# Substitutions in a minibinder against a SnoaL-like domain-containing protein

Target, a SnoaL-like domain-containing protein: MNTRDVVNRYYELANRGEWNAWTDLFAEDQVMQEQLAGRVEGRETLRSMMAGFPDMYAEFHNVPQHVVVDGEQAAVVSRITARTHGGDTITAEVANYFRIVDGRIRYMANFHDTAPFAVLSGA

Starting minibinder: SEKEKRVKELYKELRRVVKRRGEAGDATEREQDEVKQFLFAFISLYNALLKTYSPEELIAFLEKLIRKAREGVSAAELHRIAQEFYDAR

The two are predicted to dock like this:
């Protein structure tokens, strides 16, 4: 898969809740700088972290709005809309930077405002 | 209920106690990352535990985790303990 295909698949699988297949898009030695979770090294660490994700939200969507691809790099602005199990709605704009190597995500950085997610802390 | 309100209060307190450890001036990058990973993962674990355990059981468990966090138990170990409790259900 080329860079654009991998990025499209990233959002497609996330929006279907297929987190094991989503994790398989990453290189074994991937690094993710995740806004909430911090630095996540390795695909299997990422897989373990995401194992509980289906219980985090009652509903989760992360829809790309702007996509820029240049060689092995991509930048995407997307909009998260989610509903908590308590019925609260979360909306956030998210910027992701990707580096794709040999058809897999070798590095990504995830940036967004954390204030909309404070409800997950029970506030 | 009063017990359900207490569960929420303890959840918030646990998160506050653990978050402060990541914010300490002498926290290493590893410790900061472990705190963020725990706080992230525990959202999911907490939601799952609410579906399975009684408020009384959750109060006891959360009080235990808070005590361990205050005693200096690492965020990584707190995560492992929480995962074991989840897996036992």

The target site comprised a loop and strand at Leu36 to Val40, a helical surface around Met49 to Met56, the loop residue His85, and a helical patch beginning at Leu120. The binder's second helix supplied most of the starting contacts, while its first helix met the Leu120 patch.

All structures and binding outcomes described here were computed rather than measured. Each variant was made from the baseline, meaning the best design up to that point, and compared with it.

## The binding face of helix 2

With A48G in place, the binder was predicted to bind far more tightly. Its Ala48 had rested against target Asp55, which glycine only grazed. Elsewhere, binder Tyr86 gained packing against target Gly52 and a hydrogen bond to target Asp55, and binder Arg89 formed a salt bridge with the same aspartate. Removing the methyl group probably let these polar partners reach the carboxylate. This variant became the baseline.

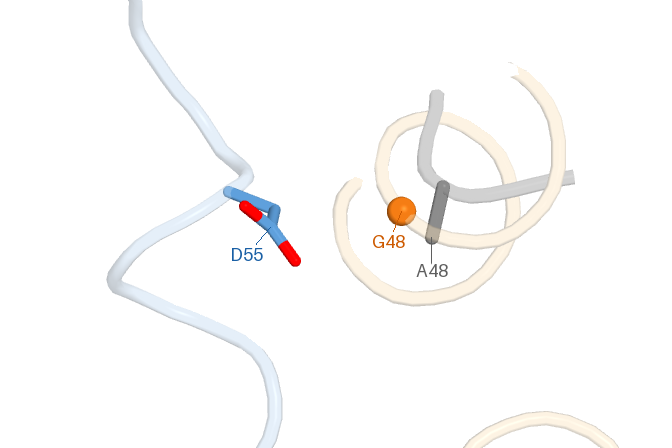
A48G beside target Asp55, with the old side chain in gray, the new one in orange and target residues in blue. These views use one predicted model apiece and draw its polar contacts as dashes; the text goes by what most predictions agree on, which may be fewer bonds.

As for Q37F, the binder ended up with far worse predicted binding. Its Gln37 had hydrogen-bonded to the backbone of target Arg39 and lain against target Val40. Phenylalanine instead met target Thr45 and Met49, with a main-chain hydrogen bond to target Ala37, while binder Tyr86 lost target Gly52. The new contacts apparently could not replace what the amide had supplied, and glutamine was kept.

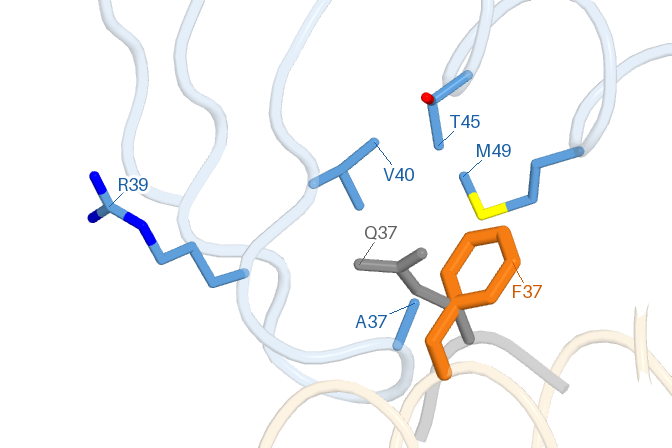
Q37F with target Ala37, Arg39, Val40, Thr45 and Met49.

Variant I43T showed a loss in computed affinity and was set aside. Threonine touched target Met56 and Leu120 just as isoleucine had, but its smaller, more polar side chain presumably suited these hydrophobic partners less well. Binder Phe40 gained contact with target Met50, whereas binder Arg15 lost its hydrogen bond to target Ser121 and binder Gln37 parted from target Val40.

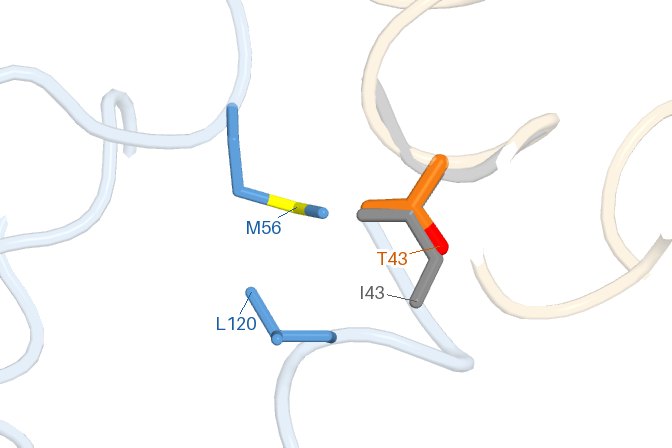
I43T with target Met56 and Leu120.

The modelled interface for Q37V was far worse than that of the baseline, which stayed unchanged. The variant could not be placed reliably on the target, so its contacts were unknown. Short, branched and nonpolar, valine probably could not reproduce the reach of binder Gln37 or its hydrogen bond to the backbone of target Arg39.

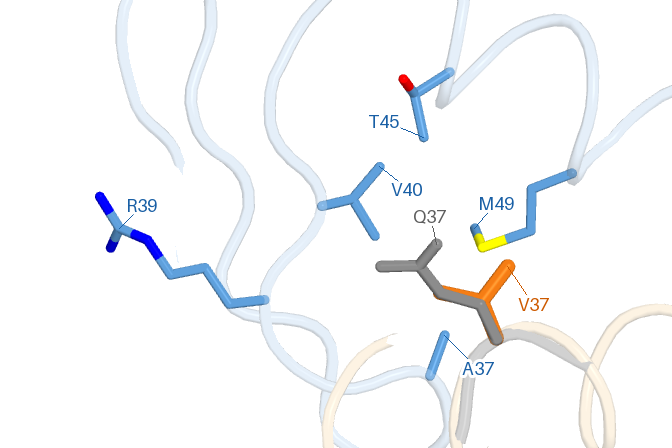
Q37V laid onto the earlier design's pose, with target Ala37, Arg39, Val40, Thr45 and Met49.

S44G was evaluated next and gave a tighter predicted binder. Binder Ser44 had hydrogen-bonded to the backbone of target Gly52 and pressed against that residue and target Met56. Glycine only brushed target Gly52, Asp55 and Met56, but neighbouring binder Leu45 now reached target Gly52. A closer fit between the helices may have been worth more than the hydrogen bond. S44G joined A48G in the baseline.

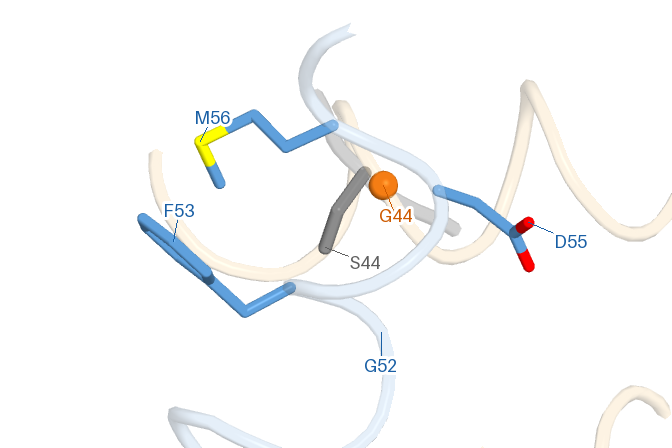
S44G with target Gly52, Phe53, Asp55 and Met56.

## Contacts along helices 1 and 2

Once K12Q was introduced, the binder was expected to bind about as before. Its Lys12 had contacted target Gly122 in the starting design but had no stable partner in this baseline. Glutamine merely skimmed target Ser121 and Gly122, suggesting that little depended on this position. Binder Gln37 gained a hydrogen bond to the backbone of target Ala37 without evident benefit, and lysine stayed.

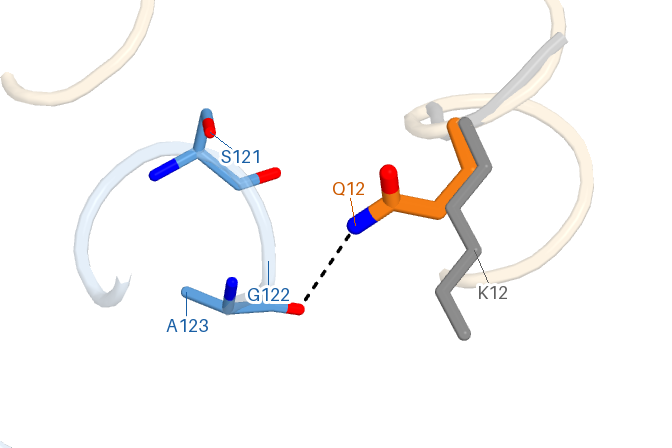
K12Q with target Ser121, Gly122 and Ala123.

With N47K, the modelled binder ended up binding about as well as the baseline. Lysine preserved packing against target Asp55 but gave up the asparagine's hydrogen bond to that residue's backbone and its contact with target His85. Binder Gln37 again bonded to the backbone of target Ala37. The lost contacts were perhaps minor or compensated, and the substitution was not retained.

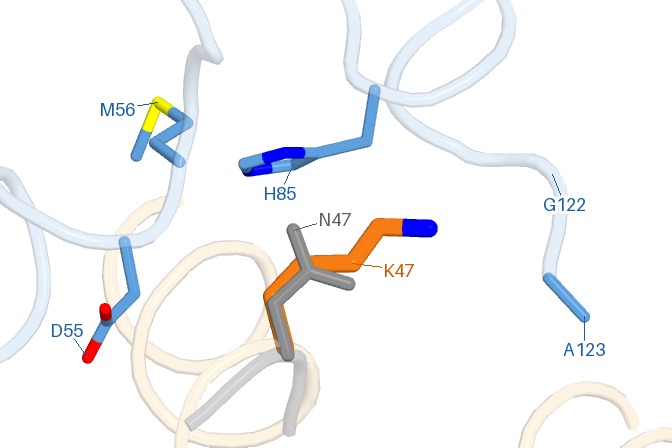
N47K with target Asp55, Met56, His85, Gly122 and Ala123.

Variant F40I brought essentially no change in predicted affinity. Binder Phe40 had nestled among target Leu36, Ala37, Met49, Phe53 and Met56, of which isoleucine reached only Leu36. The binder also lost packing by Arg15 and Ala41 and a hydrogen bond from Asp33, while its Asp33, Gln37 and His79 gained contacts with target Gly38, Ala37 and Met49, respectively. These adjustments may have sufficed because position 40 remained hydrophobic. The baseline kept phenylalanine.

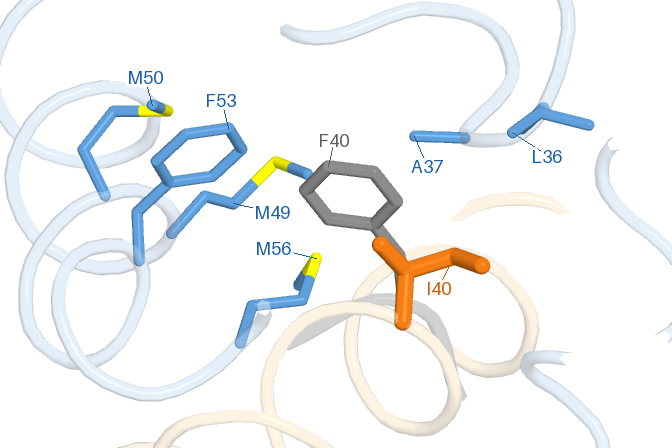
F40I with target Leu36, Ala37, Met49, Met50, Phe53 and Met56.

## Helix 4 and the aromatic side chains

For H79E, the computed interface was far worse than the baseline's, and the variant was dropped. Binder His79, in helix 4, had leaned on target Ser48 and hydrogen-bonded to its backbone. No dependable binding arrangement emerged with glutamate. A negative charge may have been costly so close to the target helix, although there were no contacts to confirm this.

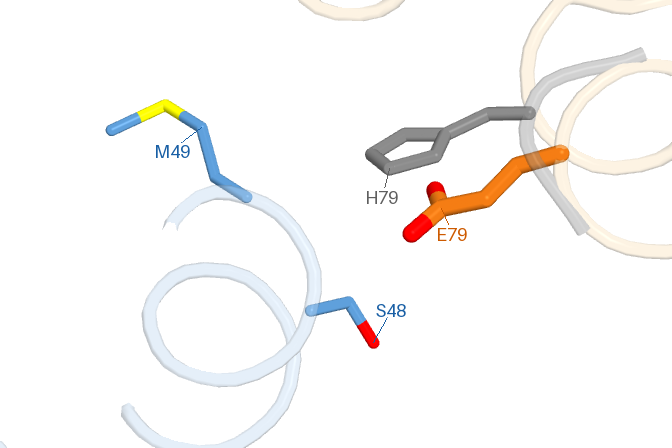
H79E laid onto the earlier design's pose, with target Ser48 and Met49.

When Q83S was evaluated, the binder was predicted to be about as tight as the baseline. Its Gln83 had touched target Ser48 and Ala51, whereas the shorter serine found no consistent partner. Those contacts therefore seemed to contribute little. The baseline was unchanged.

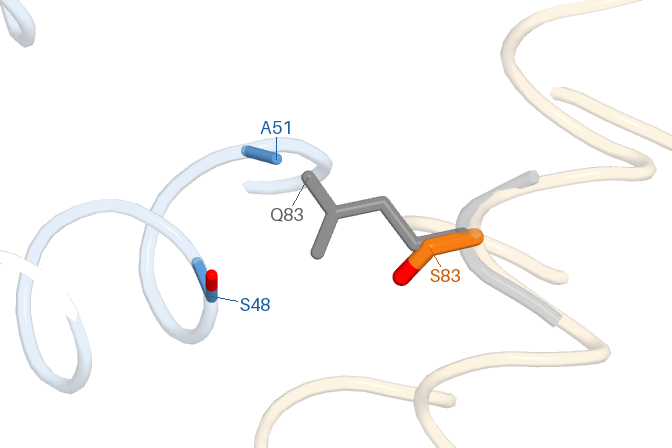
Q83S with target Ser48 and Ala51.

With F40S in place, the binder was predicted to bind more loosely. Of the hydrophobic target residues around binder Phe40, serine reached only Ala37. As with isoleucine, target Met49 gained binder His79 and lost binder Ala41, so the different outcome probably reflected the small size and polarity of serine. The substitution was not carried forward.

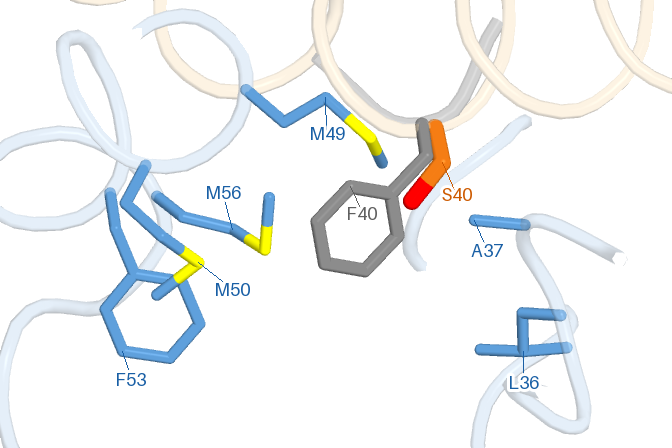
F40S with target Leu36, Ala37, Met49, Met50, Phe53 and Met56.

As for Y11W, predicted binding ended up about where it had been. Binder Tyr11 had made only glancing contact with target Leu120, and tryptophan lay just as lightly against target Leu120 and Ser121. The larger ring apparently buried little additional surface, and tyrosine remained.

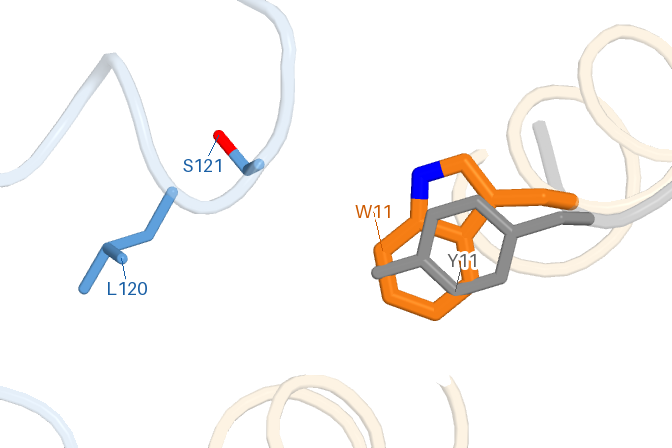
Y11W with target Leu120 and Ser121.

Variant H79M left computed affinity about the same and was not adopted. Methionine lacked the histidine's hydrogen bond and only grazed target Ser48 and Met49, while binder Gln37 gained a bond to the backbone of target Ala37. The histidine's bond thus appeared dispensable, which made charge the likelier cause of the loss with glutamate.

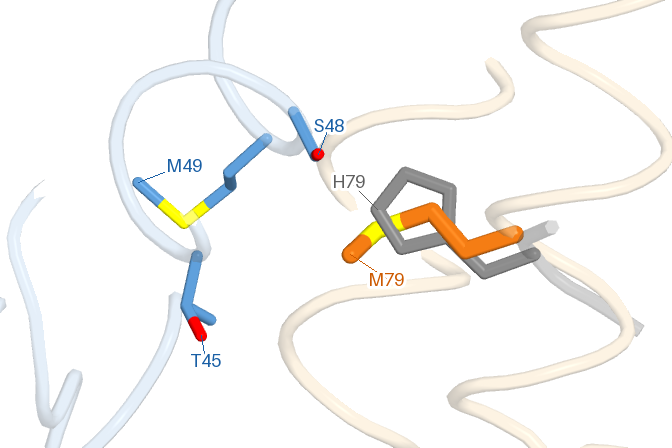
H79M with target Thr45, Ser48 and Met49.

## The middle of helix 2

The predicted interface for Q37F, now tested with S44G present, was again far worse than the baseline's. Binder Gln37 had contacted target Ala37, Val40 and Met49 while bonding to the backbone of target Arg39. The variant sat differently on the target, with the new ring against target Leu36, Met56, Leu120 and Ser121. This suggested that glutamine helped to set the binder's orientation, and it was kept.

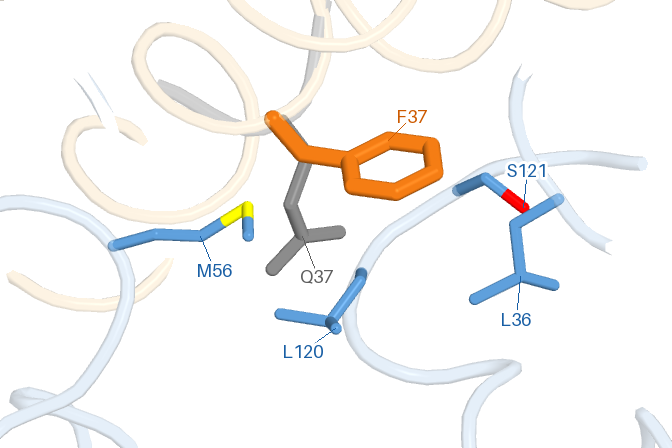
Q37F with the old binder laid onto the new pose, beside target Leu36, Met56, Leu120 and Ser121.

F40N was then evaluated and yielded a far looser predicted binder than the baseline. Binder Phe40 had filled the pocket lined by target Leu36, Ala37, Met49, Phe53 and Met56, but with asparagine the binder's placement was too uncertain to assign contacts. Like serine, the polar amide was probably a poor match for this hydrophobic surface, although why it fared worse remained unclear. Phenylalanine stayed in the baseline.

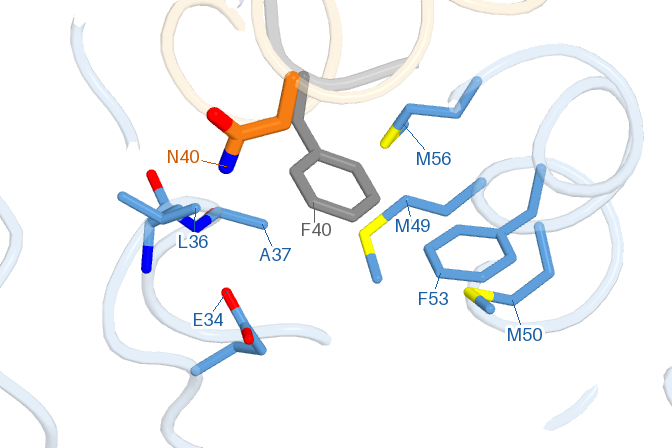
F40N laid onto the earlier design's pose, with target Glu34, Leu36, Ala37, Met49, Met50, Phe53 and Met56.

Once L45F was introduced, the binder was expected to bind more tightly. Its Leu45 had touched only target Gly52, whereas phenylalanine lay across both Ala51 and Gly52 of the target. Such small residues leave a flat patch on a helix, which a broad aromatic ring probably covered more fully. The substitution was carried forward.

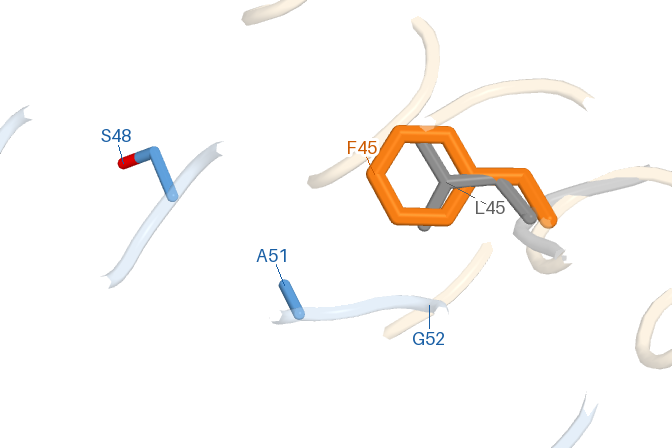
L45F with target Ser48, Ala51 and Gly52.

## The whole interface

The best design was A48G+S44G+L45F. Its interface was modelled with confidence, and it was predicted to bind far better than the starting minibinder.

Final minibinder: SEKEKRVKELYKELRRVVKRRGEAGDATEREQDEVKQFLFAFIGFYNGLLKTYSPEELIAFLEKLIRKAREGVSAAELHRIAQEFYDAR

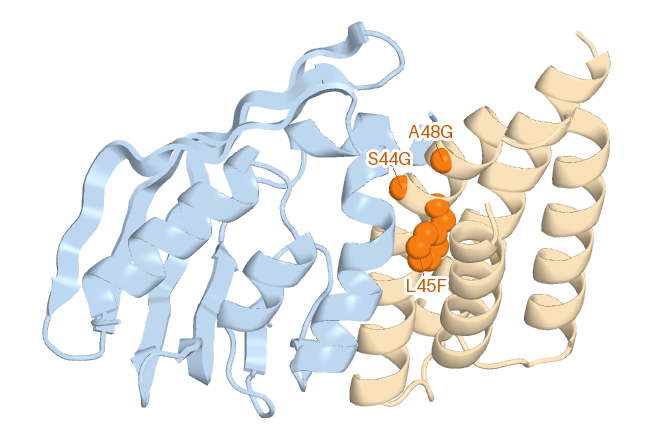
The final complex, with the target in pale blue, the binder in pale orange and the substitutions A48G+S44G+L45F as orange spheres.

The predictions favored an interface built around binder positions 37, 40 and 43 in helix 2. Glutamine at 37 hydrogen-bonded to the backbone of target Arg39. Position 40 called for a hydrophobic side chain, either phenylalanine or isoleucine, beside target Leu36, and isoleucine at 43 suited target Met56 and Leu120.

Farther along that helix, the predictions favored glycine at binder positions 44 and 48 and phenylalanine at 45, over target Ala51 and Gly52. The room left at 48 appeared to let binder Tyr86 and Arg89 engage target Asp55. Binder positions 11, 12, 47 and 83 each tolerated the one substitution tried, and 79 accepted methionine. The choices to avoid, by these predictions, were phenylalanine or valine at 37, small polar side chains at 40 or 43, and glutamate at 79.